A phenylalanine in a short loop between two helices is the most distinctive residue of the site considered here. The target is integration host factor from Paenibacillus (possibly one domain of it), a member of a family of DNA-bending proteins, and the binder is an 81-residue minibinder with three helices. Every structure and binding outcome below comes from prediction, and none has been measured.

Target sequence: MNKEQLIEEVYKSSGFSKKNSEKAVTQVLDSIFEALKQGKEVELVGFGKFNVRYRKARTGKSSKTGEKVSLPAGNIPVFTAGIALKEALN

Starting design: SNKAMAIMMVRIIVDGAADLAVRKLGKKGAKKLRKQLKKLFKKFIKAVKKSDKKKRNKNLDKIFAVVKAIKDGDPDFDADS

Computed backbone of the complex, before any changes:
Amino acid sequence: MNKEQLIEEVYKSSGFSKKNSEKAVTQVLDSIFEALKQGKEVELVGFGKFNVRYRKARTGKSSKTGEKVSLPAGNIPVFTAGIALKEALN
Amino acid sequence: SNKAMAIMMVRIIVDGAADLAVRKLGKKGAKKLRKQLKKLFKKFIKAVKKSDKKKRNKNLDKIFAVVKAIKDGDPDFDADS
Repeated sequence: MNKEQLIEEVYKSSGFSKKNSEKAVTQVLDSIFEALKQGKEVELVGFGKFNVRYRKARTGKSSKTGEKVSLPAGNIPVFTAGIALKEALN
Repeated sequence: SNKAMAIMMVRIIVDGAADLAVRKLGKKGAKKLRKQLKKLFKKFIKAVKKSDKKKRNKNLDKIFAVVKAIKDGDPDFDADS
């Protein structure tokens, strides 16, 4: 499912106009992106949480060659599913 | 539910827009716009819970008008005028 297909699903389920469904999806993504860029969390009750985690430099393995590679330290985006979402999958 | 997901989506929008208003216009410049977002969001929630499609859509249109005013840097915009 791409962004355009997601907008259509929002349109079908929300009762918003097509135009407002597009604005809503776009603005939700922009708001989450900006929050994570600022190091803030976005917690969505009944869905999950978006946050940023610091990851130390480490040695990993190339999935292509199996060889050791040096992976630099950095901030990574993390999504943690809430209980309702996890249960809905099973 | 569809109602809970609609409210959650608009909460993300309103919170993000309120933060943008402060970053772009400062706390004082953002005050009127943030008050409007809070008021309109409460009306949006009520309309969703009552299944009032007209008021839901009306308040959502106004929320997006305030979001646009924030992006345009217009601290004096009033969605109800």

At the start, binder helix 1 lies across the target's Ala24, Val28 and Leu44 and reaches Gln38 and Lys40. Helix 3 runs past the target's Gly15, Asn20, Lys23 and Gln27, and all three helices touch the loop phenylalanine, Phe16. Mutations always refer to the binder, and each trial is compared with the parent, the best design up to that point.

Trial 1 is V10G+D61N. Binder Val10 grazes target Phe16, and Asp61 hydrogen-bonds to target Asn20. Computed binding goes down, and the variant cannot be placed reliably on the target. Glycine may destabilize helix 1, and the neutral amide may be a weaker partner for Asn20, but the two effects cannot be separated.

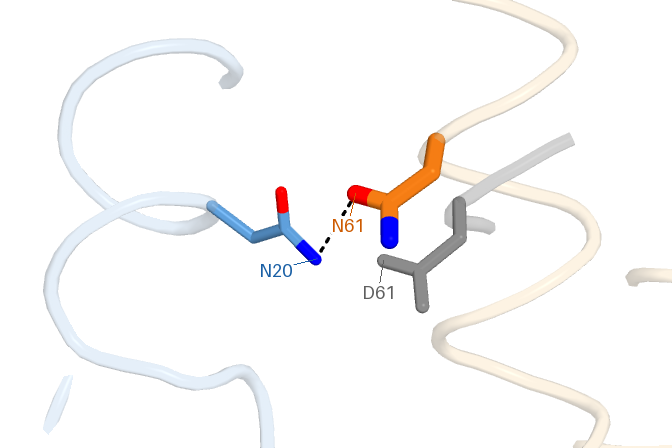
D61N beside target Asn20, with the old side chain in gray, the new one in orange and the target in blue. Here and below, any dashes link polar atoms that lie close in one sampled model; the text counts only contacts that most of the models share.

Trial 2, N2P, replaces an asparagine that rests against target Ser13 at the start of helix 1. Computed binding is essentially unchanged, and the parent stays. Proline only brushes Ser13, but it is often tolerated in the first turn of a helix, which may explain the indifference.

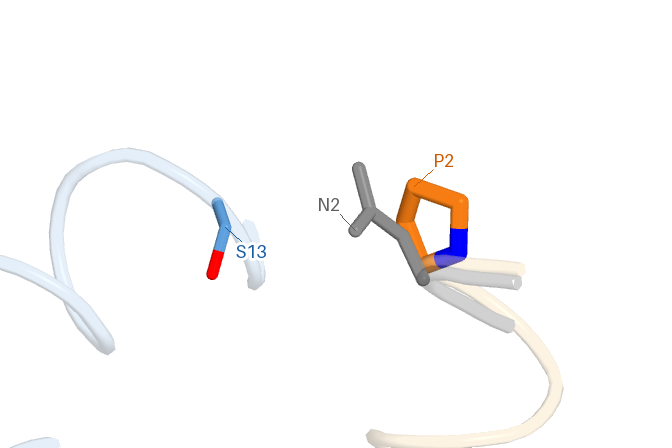
N2P beside target Ser13.

Trial 3 combines N2Y+M5I+G16Q in helix 1. Asn2 lies against target Ser13, Met5 has no stable partner, and Gly16 is just within reach of target Ser31. The modelled interface deteriorates sharply, leaving no trustworthy pose. Glutamine may not fit the space that glycine occupied, although the other mutations could also be responsible.

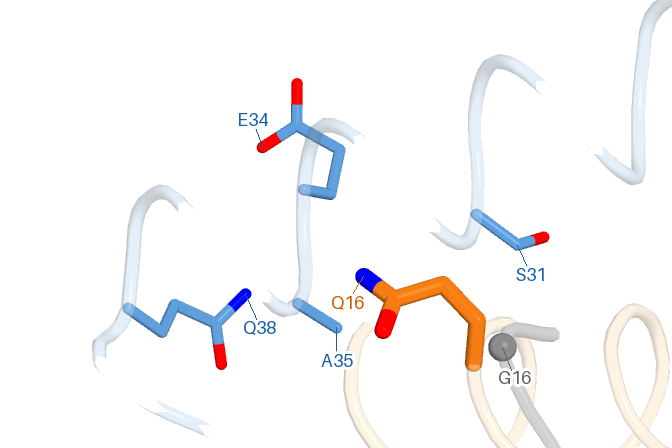
G16Q with target Ser31, Glu34, Ala35 and Gln38.

In trial 4, L60I+F64L alters helix 3, where Leu60 contacts target Phe16 and Asn20, and Phe64 covers target Asn20, Lys23 and Ala24. Computed binding goes down. Ile60 no longer reaches Asn20, and Leu64 misses Ala24. Binder Val67 gains target Gln27, but Arg56 loses its hold on target Gly15. The new pair probably fills this surface less completely.

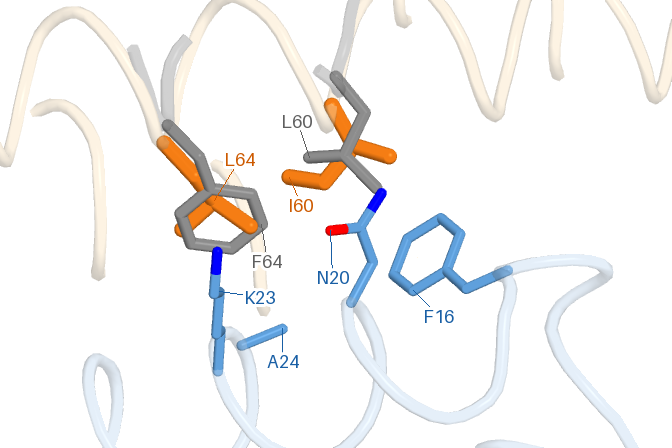
L60I and F64L with target Phe16, Asn20, Lys23 and Ala24.

Trial 5 is I12L+I13S+R23L, all in helix 1. Ile12 sits on target Val28 and Leu44, Ile13 on Ala24, Gln27 and Val28, and Arg23 on Gln38. The modelled interface deteriorates. Leu12 trades Leu44 for target Ile32 and Val42, Ser13 keeps only Gln27, and Leu23 hardly reaches Gln38. A small polar serine over a nonpolar patch is a plausible cost, though it is not tested alone.

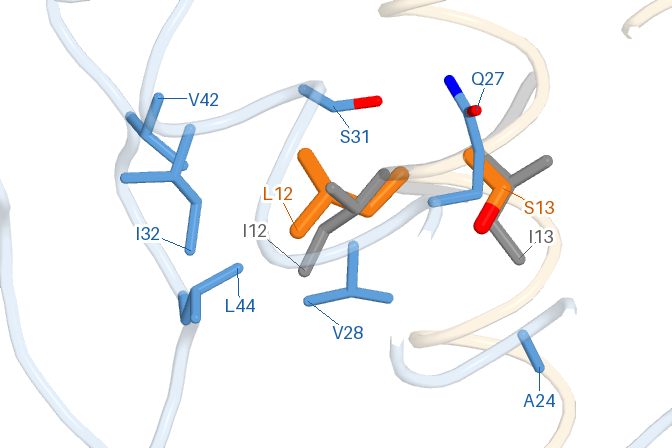
I12L and I13S with target Ala24, Gln27, Val28, Ile32, Val42 and Leu44.

Trial 6, I12V+V66I, shortens the isoleucine on target Val28 and Leu44 and enlarges a helix 3 valine with no lasting target contact. Computed binding goes up, and this variant becomes the parent. Val12 keeps Val28 and gives up Leu44, while Ile66 stays off the target. The contacts do not explain the gain, which might reflect easier seating of helix 1 or better packing within the binder.

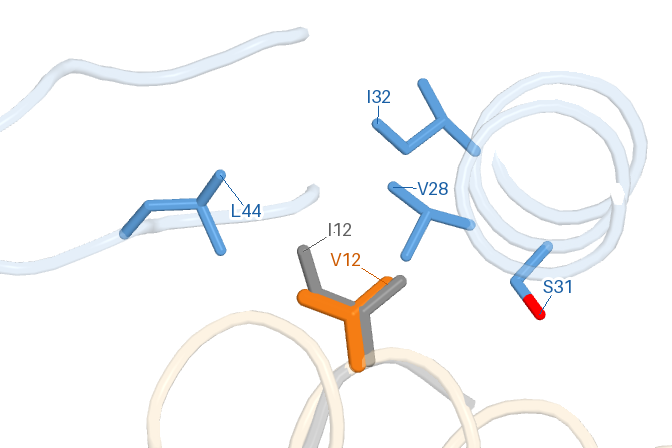
I12V with target Val28, Ser31, Ile32 and Leu44.

Trial 7 introduces M8F+F44V+F64Y, one mutation per helix. Met8 contacts target Leu44 and Phe47, Phe44 meets target Phe16, and Phe64 spans target Asn20, Lys23 and Ala24. Computed binding goes down steeply, and no dependable pose emerges. A rigid ring at position 8, lost bulk at 44 or an added hydroxyl at 64 could each disturb the fit.

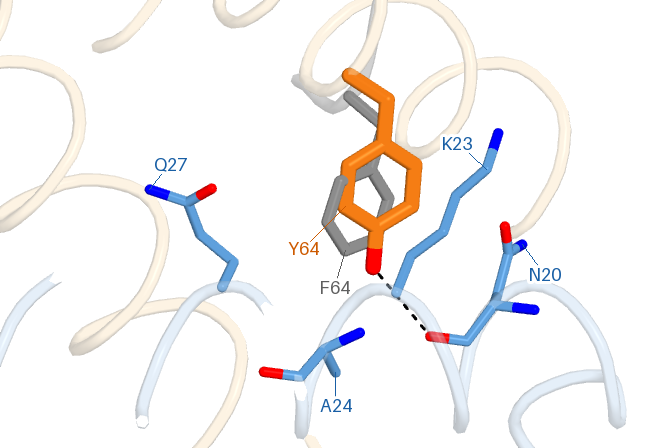
F64Y with target Asn20, Lys23, Ala24 and Gln27.

Trial 8 is L20M+R34V+D76N, in helix 1, helix 2 and a loop, respectively. None of the original residues touches the target consistently. The modelled interface improves, and all three mutations pass into the parent. The new residues also lack regular target contacts, so any benefit is presumably indirect, perhaps through the binder's own fold, and cannot be assigned to one mutation.

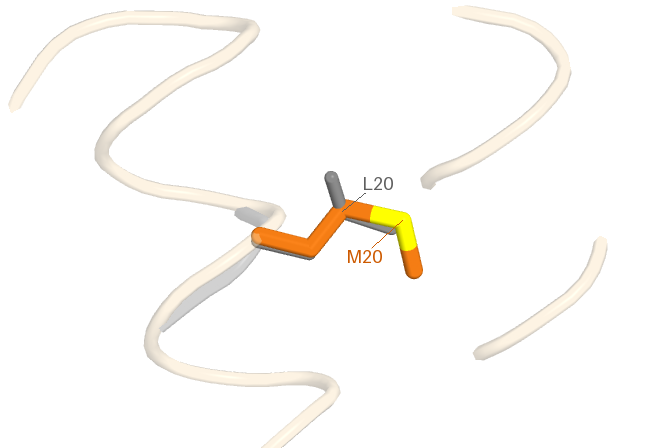
L20M, with no target residue near enough to be drawn.

Trial 9 makes V10A+D19H+R23Q in helix 1. Val10 skims target Phe16, Asp19 and Arg23 both hydrogen-bond to target Gln38, and Asp19 also forms a salt bridge with target Lys40. The result is a large drop in computed binding. Gln23 still bonds to Gln38, but His19 only grazes Lys40 and Ala10 leaves the interface. Binder Met9 also shifts from target Phe16 to Val25. Losing the charge pair with Lys40 may well contribute.

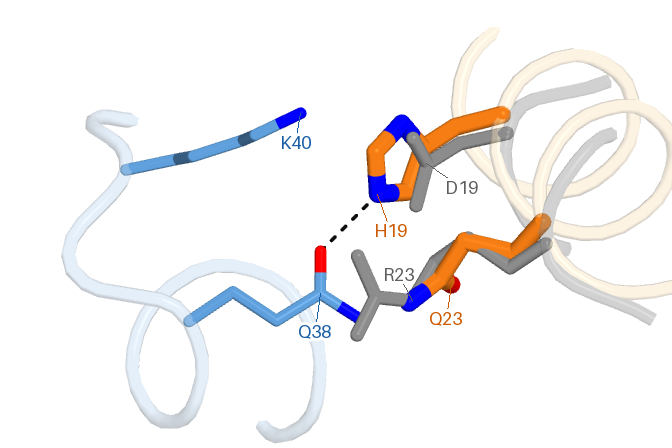
D19H and R23Q with target Gln38 and Lys40.

Trial 10 is the single mutation F64D, at the ring lying over target Asn20, Lys23 and Ala24. The modelled interface deteriorates severely, and the binder's placement becomes uncertain. Aspartate might seem a match for Lys23, but this surface apparently needs broad nonpolar cover, which a short charged group cannot supply.

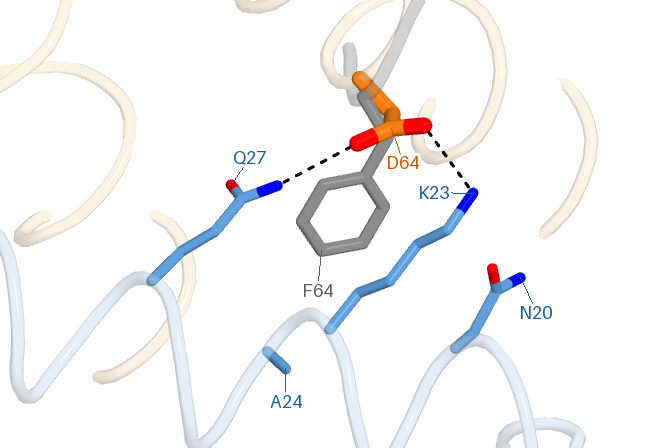
F64D with target Asn20, Lys23, Ala24 and Gln27.

Trial 11 combines M8L+I13K+R56L. Met8 touches target Leu44 and Phe47, and Ile13 touches Ala24, Gln27 and Val28. Arg56, in helix 3, lies on target Gly15 and Phe16 and hydrogen-bonds to the Gly15 backbone. Computed binding goes down heavily. Leu8 loses Phe47, and Lys13 abandons Ala24 and Val28 while bonding to target Ser31. Leu56 keeps the packing without the hydrogen bond, and binder Lys71 loses its bond to Gln27. Uncovering the nonpolar patch is a likely, though unisolated, cause.

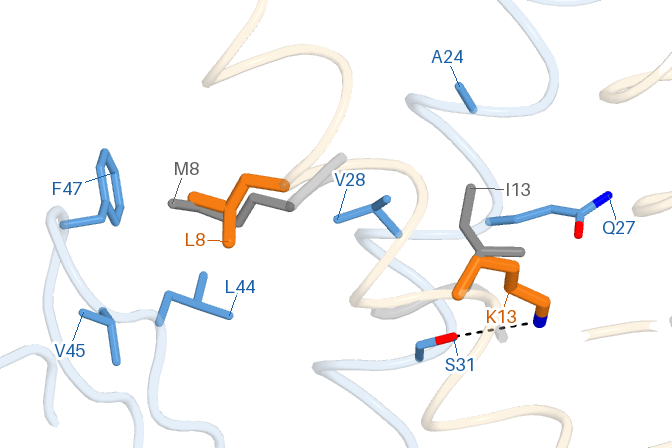
I13K and M8L with target Ala24, Gln27, Val28, Ser31, Leu44 and Phe47.

Trial 12, I13W, changes only the isoleucine seated on target Ala24, Gln27 and Val28. The modelled interface deteriorates greatly, with no credible binding pose. Tryptophan is probably too bulky to lie between binder helix 1 and the target helix.

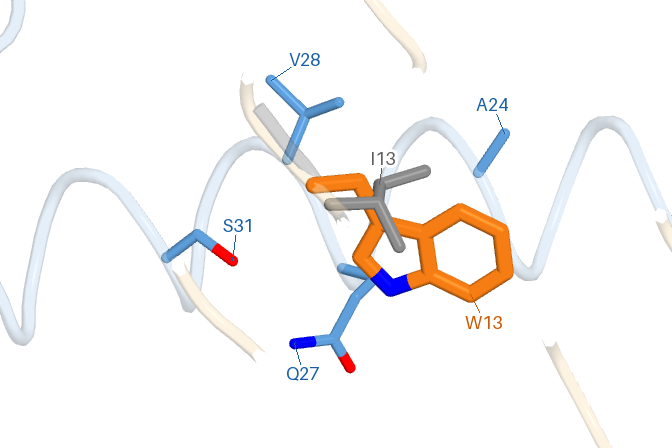
I13W, laid onto the parent's pose, with target Ala24, Gln27, Val28 and Ser31.

Trial 13 puts methionine in the same place over target Ala24, Gln27 and Val28, as I13M. Computed binding goes down by a wide margin. Met13 reaches all the same residues, and binder Arg23 even gains a salt bridge to target Glu34, so the contacts do not account for the loss. Taken with the serine, lysine and tryptophan variants, this suggests that the compact, branched shape of isoleucine matters as well as its hydrophobicity.

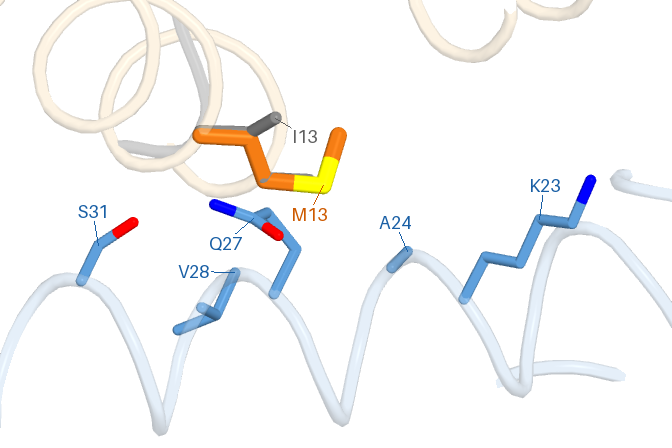
I13M with target Lys23, Ala24, Gln27, Val28 and Ser31.

Trial 14 is M8F+L60F+F64Y. Met8 rests on target Leu44 and Phe47, Leu60 on Phe16 and Asn20, and Phe64 on Asn20, Lys23 and Ala24. The modelled interface deteriorates drastically, and the complex is not predicted with confidence. Crowding by the larger side chains is plausible. M8F and F64Y also appear together in trial 7, so neither can be singled out.

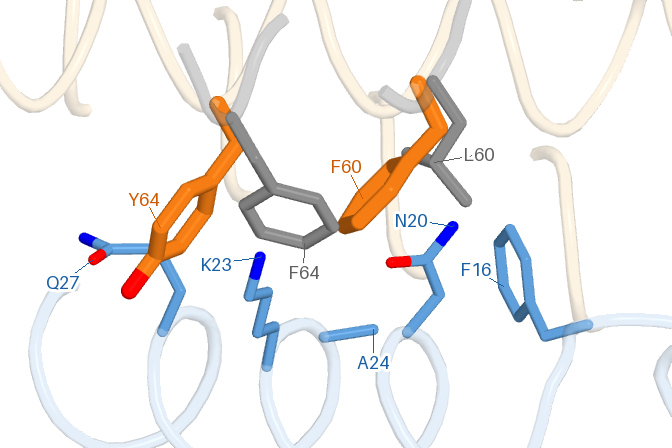
L60F and F64Y with target Phe16, Asn20, Lys23, Ala24 and Gln27.

In trial 15, R23M replaces the arginine that both leans on target Gln38 and hydrogen-bonds to it. Computed binding goes down. Methionine preserves the packing but not the hydrogen bond, suggesting that the polar tip of arginine contributes.

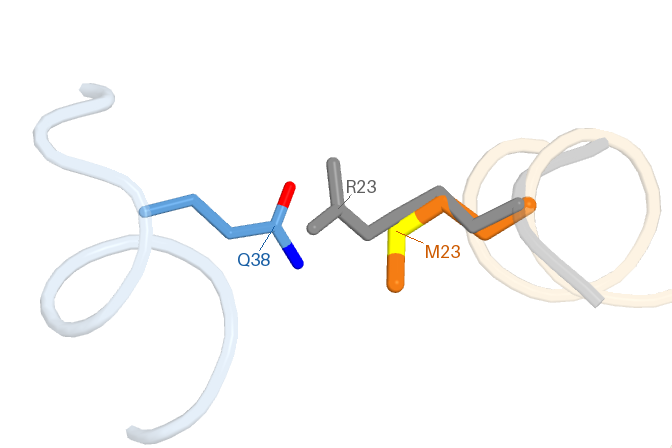
R23M beside target Gln38.

Trial 16, R23K, keeps the positive charge of this same partner of target Gln38. The modelled interface deteriorates. Lysine lies against Gln38 without bonding to it, while binder Arg56 gains a bond to the target Ser14 backbone. Charge alone seems insufficient, and the reach and multiple hydrogen-bond donors of arginine may be what suit this position.

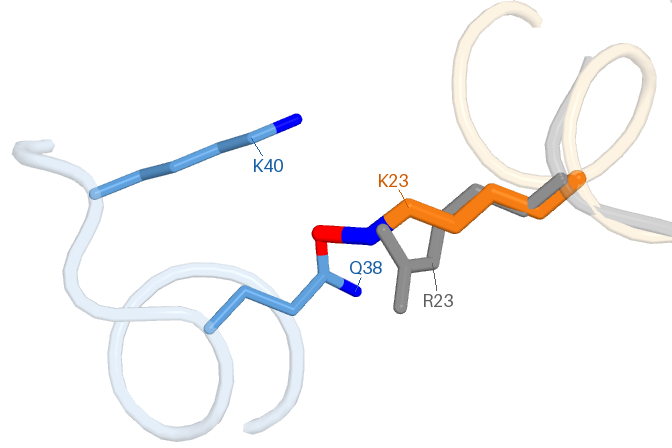
R23K with target Gln38 and Lys40.

Trial 17 is R23M+N57Y+V67I. Arg23 bonds to target Gln38, while in helix 3 Asn57 lightly touches target Gly15 and Phe16, and Val67 brushes target Gln27. Here computed binding goes down a long way. Met23 keeps only its packing, Tyr57 spreads over Gly15, Phe16 and Ser17, and Ile67 settles on Gln27. However, binder Arg56 loses its bond to Gly15, Lys71 its bond to Gln27, and Met9 its contact with Phe16. The loss exceeds that of R23M alone, so the added bulk may displace helix 3.

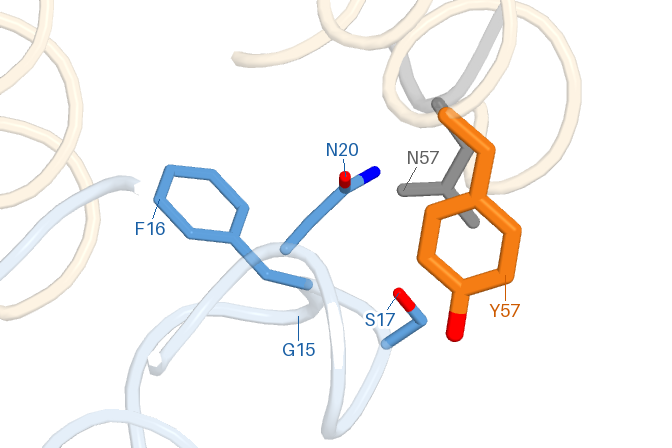
N57Y with target Gly15, Phe16, Ser17 and Asn20.

Trial 18, N2V+K71T, changes two hydrogen-bonding residues. In the parent, Asn2 bonds to the backbone of target Ser13, and Lys71 in helix 3 to target Gln27. The modelled interface deteriorates substantially. Val2 only skims Ser13 and Thr71 has no regular contact, while binder Met8 loses target Phe47 and Met9 loses target Val10. Since proline was tolerated at position 2 in an earlier parent, the shorter side chain at 71 is the likelier cause, though this is uncertain.

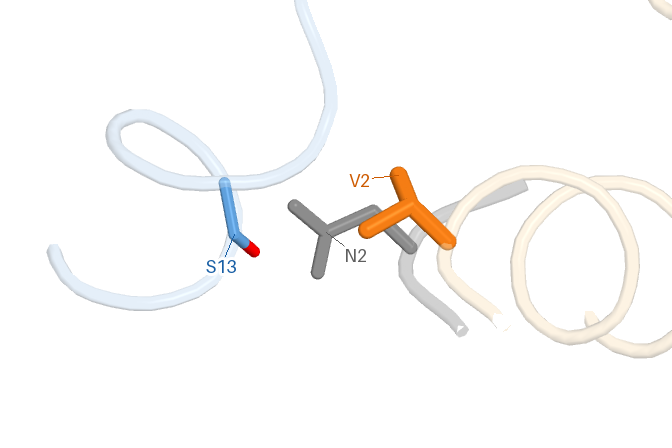
N2V beside target Ser13.

Trial 19 is R56I, at the arginine that lies along target Gly15 and Phe16 and bonds to the Gly15 backbone. Computed binding goes up, and the variant becomes the parent. Ile56 packs against Phe16, as binder Val10 now does, while Lys53 covers Gly15 and Arg23 forms a salt bridge with target Glu34. Binder Met9 leaves Phe16, and Asn2 loses its bond to Ser13. A compact nonpolar group probably suits the phenylalanine ring better than a flexible charged one. Leucine here did not rescue trial 11, but that variant also changed Met8 and Ile13.

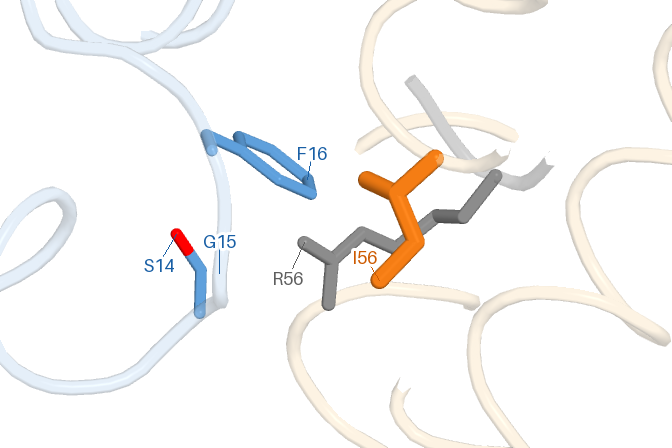
R56I with target Ser14, Gly15 and Phe16.

The best design overall carries I12V+L20M+R34V+R56I+V66I+D76N. Its computed binding is far above that of the starting design, and its interface is predicted with confidence.

Final design: SNKAMAIMMVRVIVDGAADMAVRKLGKKGAKKLVKQLKKLFKKFIKAVKKSDKKKINKNLDKIFAIVKAIKDGDPNFDADS

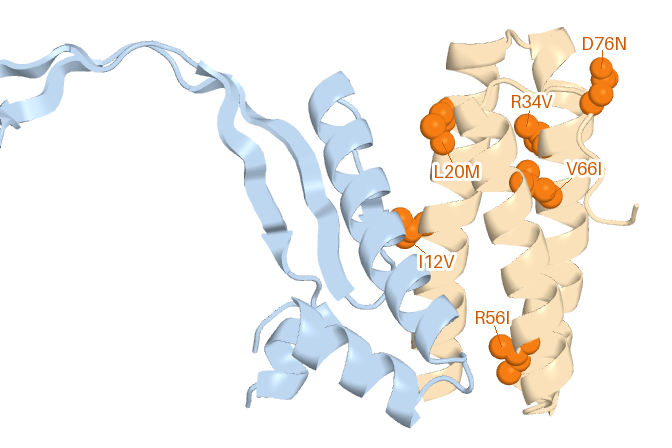
The final complex, with the target in pale blue, the binder in pale orange and the side chains that differ from the start as orange spheres.

For this target, the predictions favor a nonpolar collar around Phe16, supplied by binder Ala6, Val10, Phe44, Ile56 and Leu60. Along the adjoining target helix they favor isoleucine at binder position 13, over Ala24 and Val28, and phenylalanine at 64, over Asn20, Lys23 and Ala24. Binder Met8, Met9 and Val12 extend the nonpolar surface across target Leu44, Val10 and Val28.

Around this core, the best model has polar partners. Binder Asp19 pairs with target Lys40, Arg23 with Glu34 and Gln38, Asp61 with Asn20, and Lys71 with Gln27, while Asn57 bonds to Gly15, Ser17 and Asn20. Of these, only Arg23 is tested alone, and it is preferred to both lysine and methionine.

The predictions argue against a bulkier or more flexible residue at binder position 13 and against aspartate at 64. With less certainty, because the mutations come in groups, they also disfavor polar residues at 13, added bulk at 8, 16, 57, 60 and 64, and removal of the charges at 19, 61 and 71. Additional contacts do not by themselves mean stronger predicted binding, and positions away from the interface can still influence it.